# Substitutions in a nanobody against small nuclear ribonucleoprotein E

The target was small nuclear ribonucleoprotein E.

Target sequence: MSGRSQRVMVQPINIIFKHLQSKSKVQIWLYDNVSTRMEGVIIGFDEFMNVVLDSAVEVGIKGEPSRVELGRILLKGDNITLIQPVSA

Starting nanobody, numbered sequentially rather than by an antibody scheme: EVQLVESGGGVVQPGGSLRLSCAASGFTLGDYFMYWYRQAAGIERELIATILTSGETKYVDSVKGRFTISRDNSENTMYLQMNSLRAEDTGLYYCARLSGSPSNLFYWGQGTLVTVSS

Backbone model:
């Protein structure tokens, strides 16, 4: 996976699996979207790095704080730039 | 039409073994990440294991060393070999694949029941 280094990050499969096993909450950064991020629990992913996010929340990060609950959604791998834990 | 059919469940004593099968149709199983999940009564489904397109396998800690996932691409079938079974392994076992579609997130089979009586 080397076609677009900034848009399509190589996410180590072991790290994604660790999040999936631990059911840890993650924050996901999206390509082309500087005003919001997604939070939720990864419950599956595929060979294209599409991710199923459970208890998903769209979080506003510019302007007024906002949180919009989305339930269970698919995030297309082409739109994901970064996956990081939400830890204390 | 994508279909997944699990089989091989049954009743075993603690310490026993079972081999589950997941027969796939409508797609080539080896081209996708494939999963085994399980569900105890009253609990949401939990991940157990995955086999990647490369053939690399990964397991959650509670089954590592006891369960082995494998596949036979000529039969378009995935397997879960379960050894050293414990009472807490009792549940309905599902194989799964992500659909890649926002309107239907997973393909699941019907499940096969594993009961480990103590």
């Amino acid at each position: 996976m080397s076609g677009r280094s900034q848009r399509v990050m190589v996410q180590p499969i072991n790290i994604i699996f660790k999040h999936l096993q631990s059911k840890s909450k993650v924050q996901i950064w999206l390509y082309d979207n500087v005003s919001t991020r997604m939070e939720g629990v990864i419950i599956g992913f595929d060979e294209f790095m599409n991710v199923v996010l459970d208890s998903a929340v769209e979080v506003g990060i510019k302007g007024e704080p906002s949180r919009v609950e989305l339930g269970r959604i698919l995030l297309k791998g082409d739109n994901i730039t970064l996956i990081q834990p939400v830890s204390a | 039409e994508v279909q997944l059919v699990e089989s091989g469940g049954g009743v075993v004593q603690p310490g026993g073994s079972l081999r589950l099968s997941c027969a796939a149709s409508g797609f080539t199983l080896g081209d996708y990440f494939m999963y085994w999940y399980r569900q105890a009564a009253g609990i949401e489904r939990e991940l157990i294991a995955t086999i990647l397109t490369s053939g690399e396998t990964k397991y959650v800690d509670s089954v590592k060393g006891r369960f082995t996932i494998s596949r036979d691409n000529s039969e378009n079938t995935m397997y879960l070999q379960m050894n050293s079974l414990r009472a807490e392994d009792t549940g309905l076992y599902y194989c799964a694949r992500l659909s890649g579609s926002p309107s239907n997130l997973f393909y699941w089979g019907q499940g096969t029941l594993v009961t480990v009586s103590s």

All structures and binding outcomes described here were computed, and none was measured.

## 1. E56L

E56, in the nanobody's CDR2, only grazed target N14. Replacing it with leucine left predicted binding about the same, and the starting design remained the incumbent. L56 found no lasting contact with the target, which suggested that this position was too peripheral for its charge to matter much.

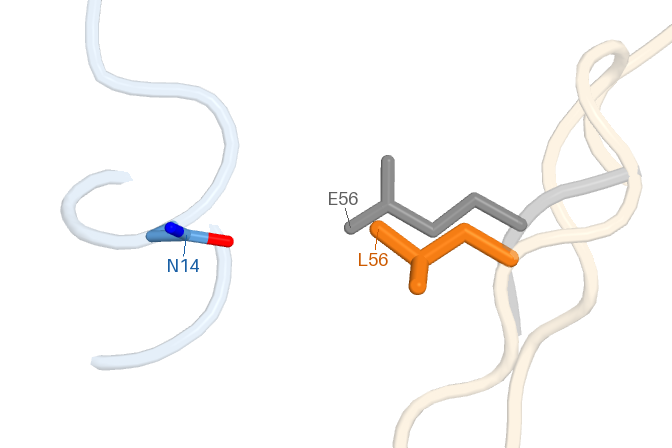
E56L beside target N14, with the old side chain in gray, the new one in orange and target residues in blue. In every panel, a dashed line is a polar contact in that particular model; the text goes by what most predictions agree on, which may be fewer bonds.

## 2. K58I

K58 in CDR2 lay against I13 and F17 of the target helix and hydrogen-bonded to N14 of the same helix. Isoleucine was predicted to diminish binding. I58 kept only the F17 contact, and binder D61 lost its backbone hydrogen bond to target Q21. Lysine probably suited the site because it offered both a long aliphatic stem and a polar tip.

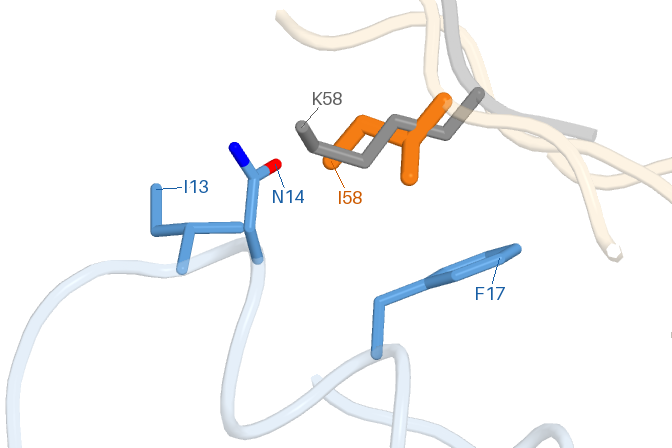
K58I with target I13, N14 and F17.

## 3. G100R

G100 in CDR3 made only glancing contact with target D46, L74 and K76. With arginine there, predicted binding was essentially unchanged, and the variant was set aside. R100 formed salt bridges to target D46 and E47 and rested on F48. These contacts alone did not explain the flat result, though the cost of desolvating arginine or giving up glycine's flexibility may have offset them.

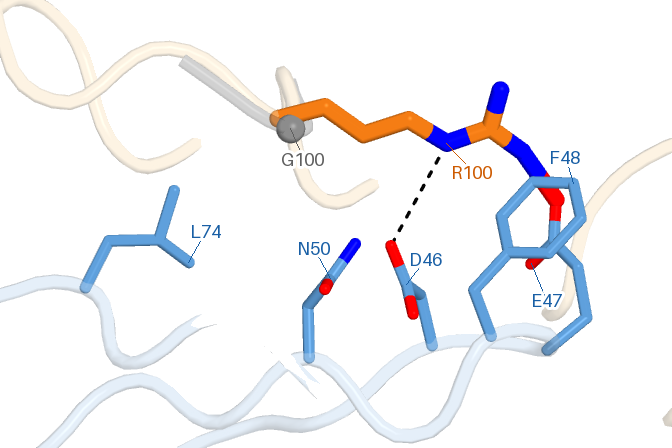
G100R with target D46, E47, F48, N50 and L74.

## 4. L105D

L105 in CDR3 sat against target V52, R72 and L74. The predictions had aspartate diminishing binding. D105 still touched V52 and R72 and added a salt bridge to the latter, but it lost L74, while binder F33 lost its backbone hydrogen bond to target E47. The ion pair apparently did not repay placing a charge on a largely nonpolar patch.

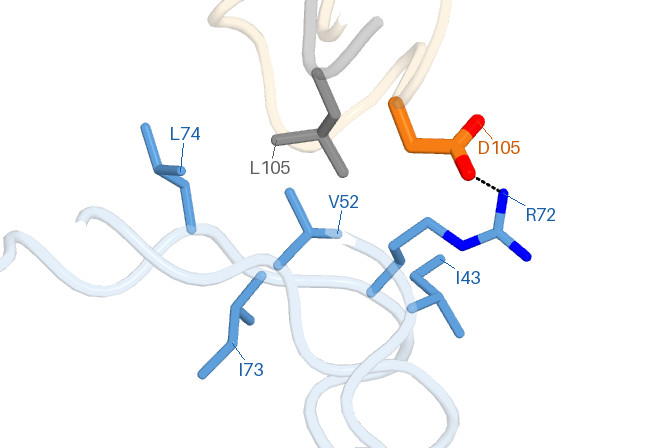
L105D with target I43, V52, R72, I73 and L74.

## 5. F106L

The ring of F106 in CDR3 covered the target's strand residues I43, G44 and V52. Leucine was predicted to diminish binding sharply. L106 reached only V52, and the backbone hydrogen bond from binder F33 to target E47 disappeared. Glycine leaves a flat stretch of backbone exposed, and an aromatic ring likely covered it better than a branched side chain could.

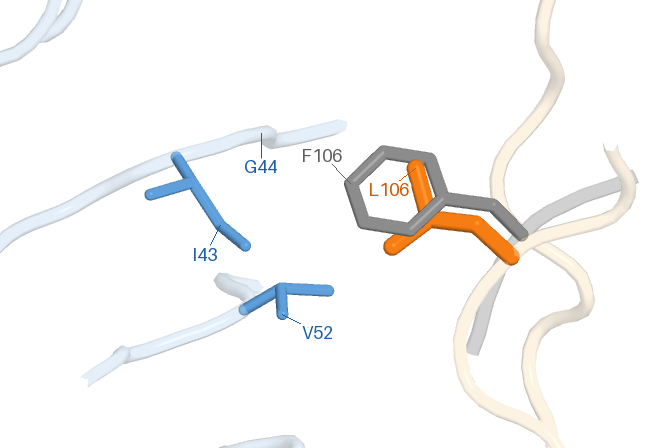
F106L with target I43, G44 and V52.

## 6. F33M

F33 in CDR1 touched target I13, F45, D46 and E47, with a backbone hydrogen bond to E47. Methionine made little difference to predicted binding and was not kept. M33 lost I13 and the hydrogen bond, but binder L52 shifted from target I13 to E47, and binder T53 gained hydrogen bonds to E47. The losses and gains may have roughly cancelled.

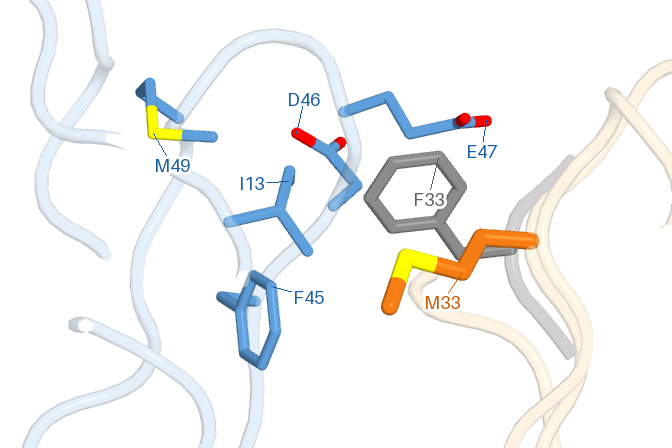
F33M with target I13, F45, D46, E47 and M49.

## 7. Y32R

Y32 in CDR1 just brushed target E47. Arginine was predicted to boost binding, and this variant became the incumbent. R32 lay along E47 and formed salt bridges with both target D46 and E47. It probably helped by bringing a complementary charge to that acidic pair from an underused position, with no loss of contacts elsewhere.

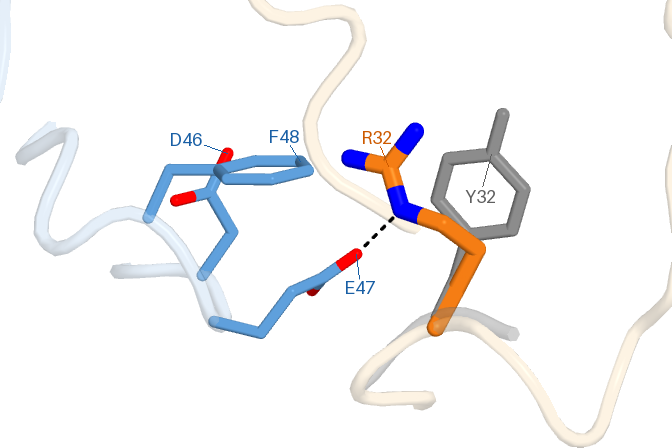
Y32R with target D46, E47 and F48.

## 8. R32M

The incumbent's new R32, paired with target D46 and E47, was changed to methionine. Predicted binding diminished, so arginine stayed. M32 still leaned on E47 but could form neither salt bridge, and binder F33 lost contact with target I13. Because methionine is also long and flexible, the comparison pointed to charge as the useful feature of arginine.

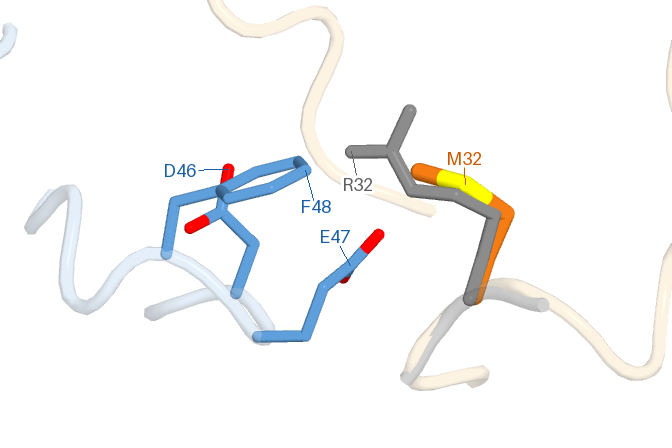
R32M with target D46, E47 and F48.

## 9. F33M

With R32 in place, methionine again replaced binder F33, which touched target I13, F45, D46 and E47. Predicted binding held about level, and the incumbent stood. M33 kept F45, D46 and the backbone hydrogen bond to E47, while binder Y35 picked up target L20 and binder T53 touched E47. In both backgrounds the ring seemed replaceable, perhaps because neighbouring residues could compensate.

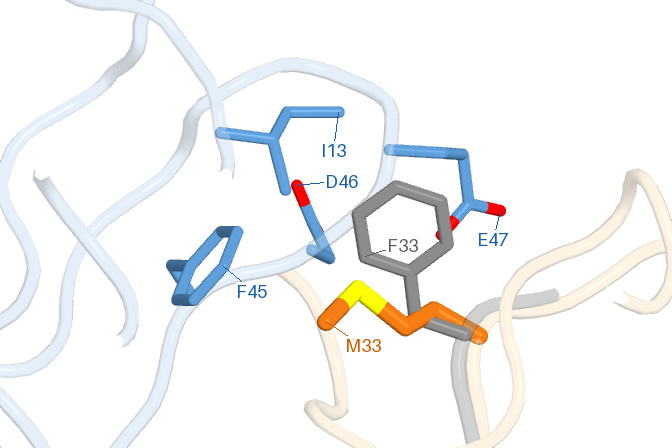
F33M with target I13, F45, D46 and E47.

## 10. F106Y

This substitution added a hydroxyl to binder F106, the ring lying over target I43, G44 and V52. It was predicted to diminish binding. Y106 hydrogen-bonded to the backbone of I43 and retained V52, but its packing against I43 and G44 was gone. Satisfying the hydroxyl may have drawn the ring out of its close fit on the strand.

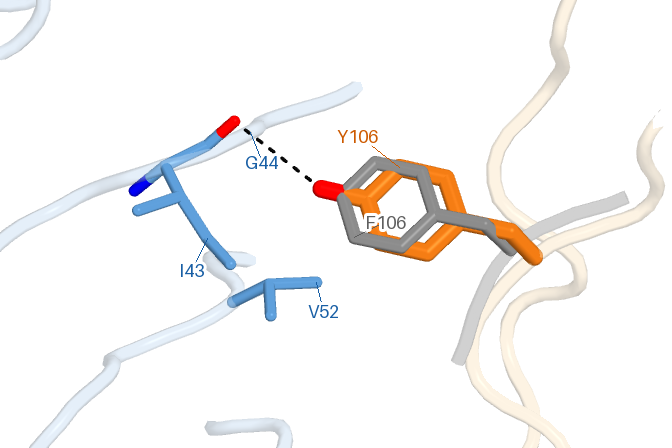
F106Y with target I43, G44 and V52.

## 11. L105R

In the incumbent, L105 contacted target V52, R72, I73 and L74. Arginine here diminished predicted binding. R105 kept all four partners, so its own contacts did not explain the outcome, although binder D61 lost its backbone hydrogen bond to target Q21. With aspartate also disfavored, a plausible reading was that this patch tolerated neither charge, and nearby target R72 may have further discouraged a positive one.

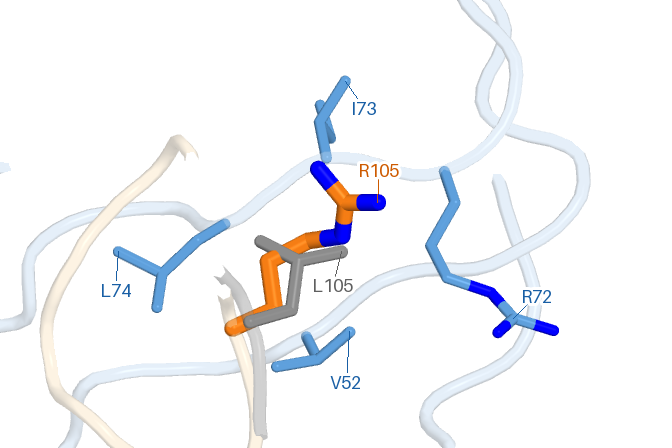
L105R with target V52, R72, I73 and L74.

## 12. G100W

In the incumbent, G100 made a backbone hydrogen bond to target K76. Tryptophan was predicted to diminish binding greatly. W100 settled against target F48, but the K76 bond was lost and binder L98 came away from target G44. The rigid indole probably disturbed the seating of CDR3, whereas the more flexible arginine had been accommodated in the starting design.

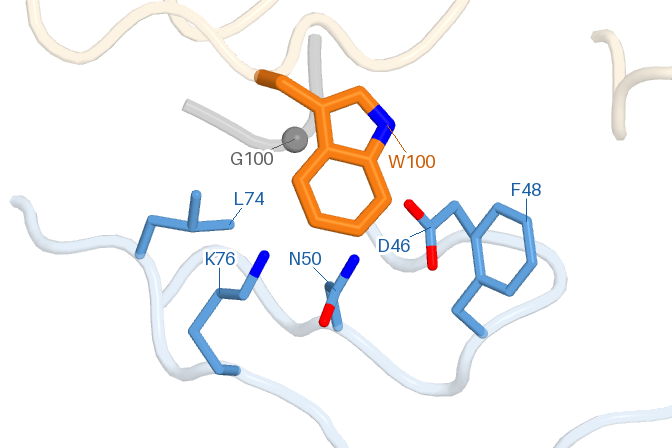
G100W with target D46, F48, N50, L74 and K76.

## 13. S103D

S103 in CDR3 had no persistent contact with the target. Aspartate had no appreciable effect on predicted binding and was not carried forward. D103 found no partner either, and its charge presumably remained solvated, unlike that of an aspartate at the interfacial position 105.

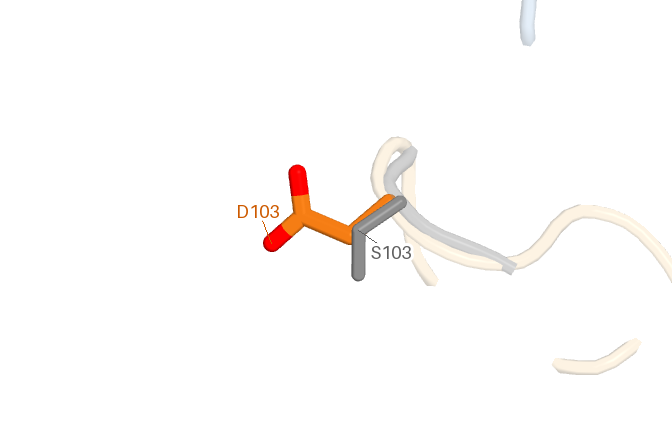
S103D, with no target residue near enough to be drawn.

## 14. F106L

Leucine replaced binder F106 again, now in the R32 background, removing the ring from target I43, G44 and V52. Binding was predicted to diminish. L106 once more touched only V52, and binder F33 lost target I13. A new salt bridge between binder E46 and target K23 evidently did not compensate. Together with the tyrosine variant, this argued that phenylalanine's fit on the strand was hard to replace.

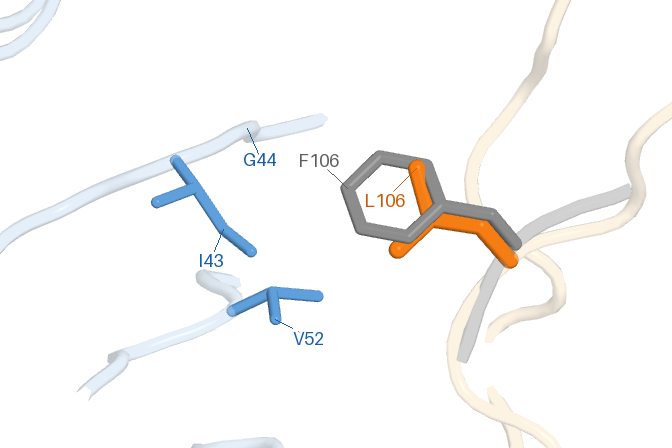
F106L with target I43, G44 and V52.

## 15. L98I

L98 in CDR3 nestled among target G44, F45, D46, N50 and V52. Its isomer left predicted binding much as it was, and leucine was retained. I98 preserved all of those contacts except N50. The site appeared to need nonpolar bulk of about this size, with little preference for where the side chain branched.

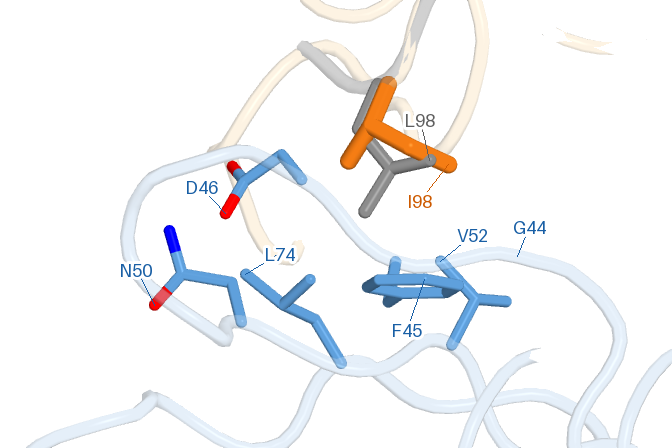
L98I with target G44, F45, D46, N50, V52 and L74.

## 16. T50M

T50 in CDR2 touched only target F17. Methionine boosted predicted binding and joined R32 in the new incumbent. M50 kept F17 and extended to target F45, spanning aromatic residues of the helix and the strand. Its longer, nonpolar side chain likely filled space that threonine could not reach.

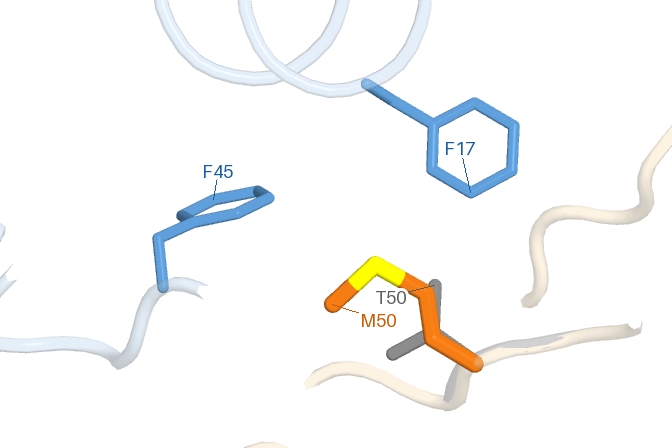
T50M with target F17 and F45.

## 17. Y35I

Y35 in CDR1 lay against target L20 and hydrogen-bonded to the backbone of target F45. Isoleucine was predicted to boost binding, and the substitution was kept. I35 gave up both interactions and only skimmed F45, so its own contacts did not account for the gain. Elsewhere, binder E46 formed a salt bridge with target K23, and binder D61 added packing against target Q21. The smaller side chain may have let the framework settle closer to the helix, though this was tested only with M50 present.

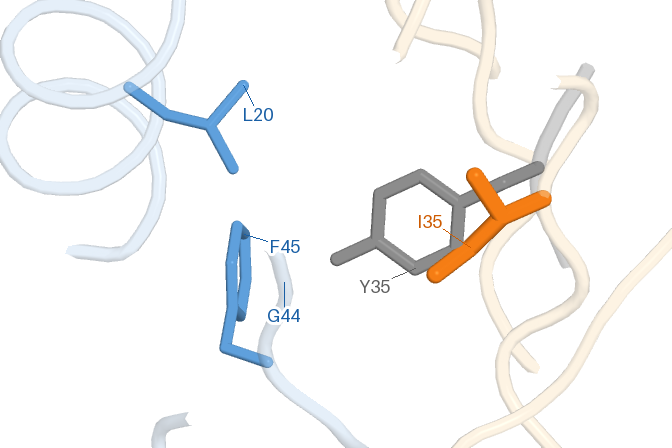
Y35I with target L20, G44 and F45.

## The final design and what the target favors

The best design carried Y32R/Y35I/T50M. Together these substitutions were predicted to boost binding greatly over the starting nanobody, and the interface was modelled with confidence.

Final sequence: EVQLVESGGGVVQPGGSLRLSCAASGFTLGDRFMIWYRQAAGIERELIAMILTSGETKYVDSVKGRFTISRDNSENTMYLQMNSLRAEDTGLYYCARLSGSPSNLFYWGQGTLVTVSS

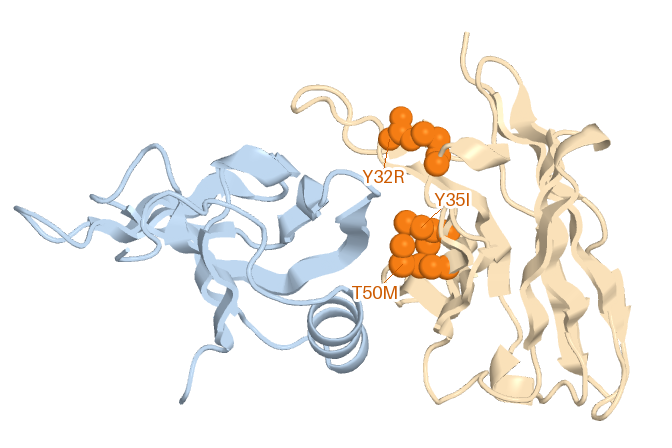
The final complex, with the target in pale blue, the nanobody in pale orange and the side chains changed by Y32R/Y35I/T50M as orange spheres.

The predictions favored a nonpolar CDR3 surface over the target's strands, carried by binder positions 98, 105 and 106 around target V52. Position 98 accepted leucine or isoleucine, 105 preferred leucine to either charged residue, and 106 preferred phenylalanine to both leucine and tyrosine. Against the target helix, the favored binder residues were K58, which combined packing with a hydrogen bond to target N14, and M50, which spanned target F17 and F45. Framework residues Y37, L47, V60 and D61 also contacted the target but were never varied.

Added charge was favored at binder position 32, where arginine met target D46 and E47. Beside it, position 33 accepted phenylalanine or methionine, and position 35 did better with isoleucine than tyrosine, at least alongside M50. The substitutions tried at peripheral positions 56 and 103 made little difference.

The predictions argued against a charge at binder position 105, a bulky ring at 100, a shorter nonpolar side chain at 58 and loss of the phenylalanine at 106. A new salt bridge or hydrogen bond was not enough by itself, and at 105 and 106 the existing nonpolar packing was favored over such a trade.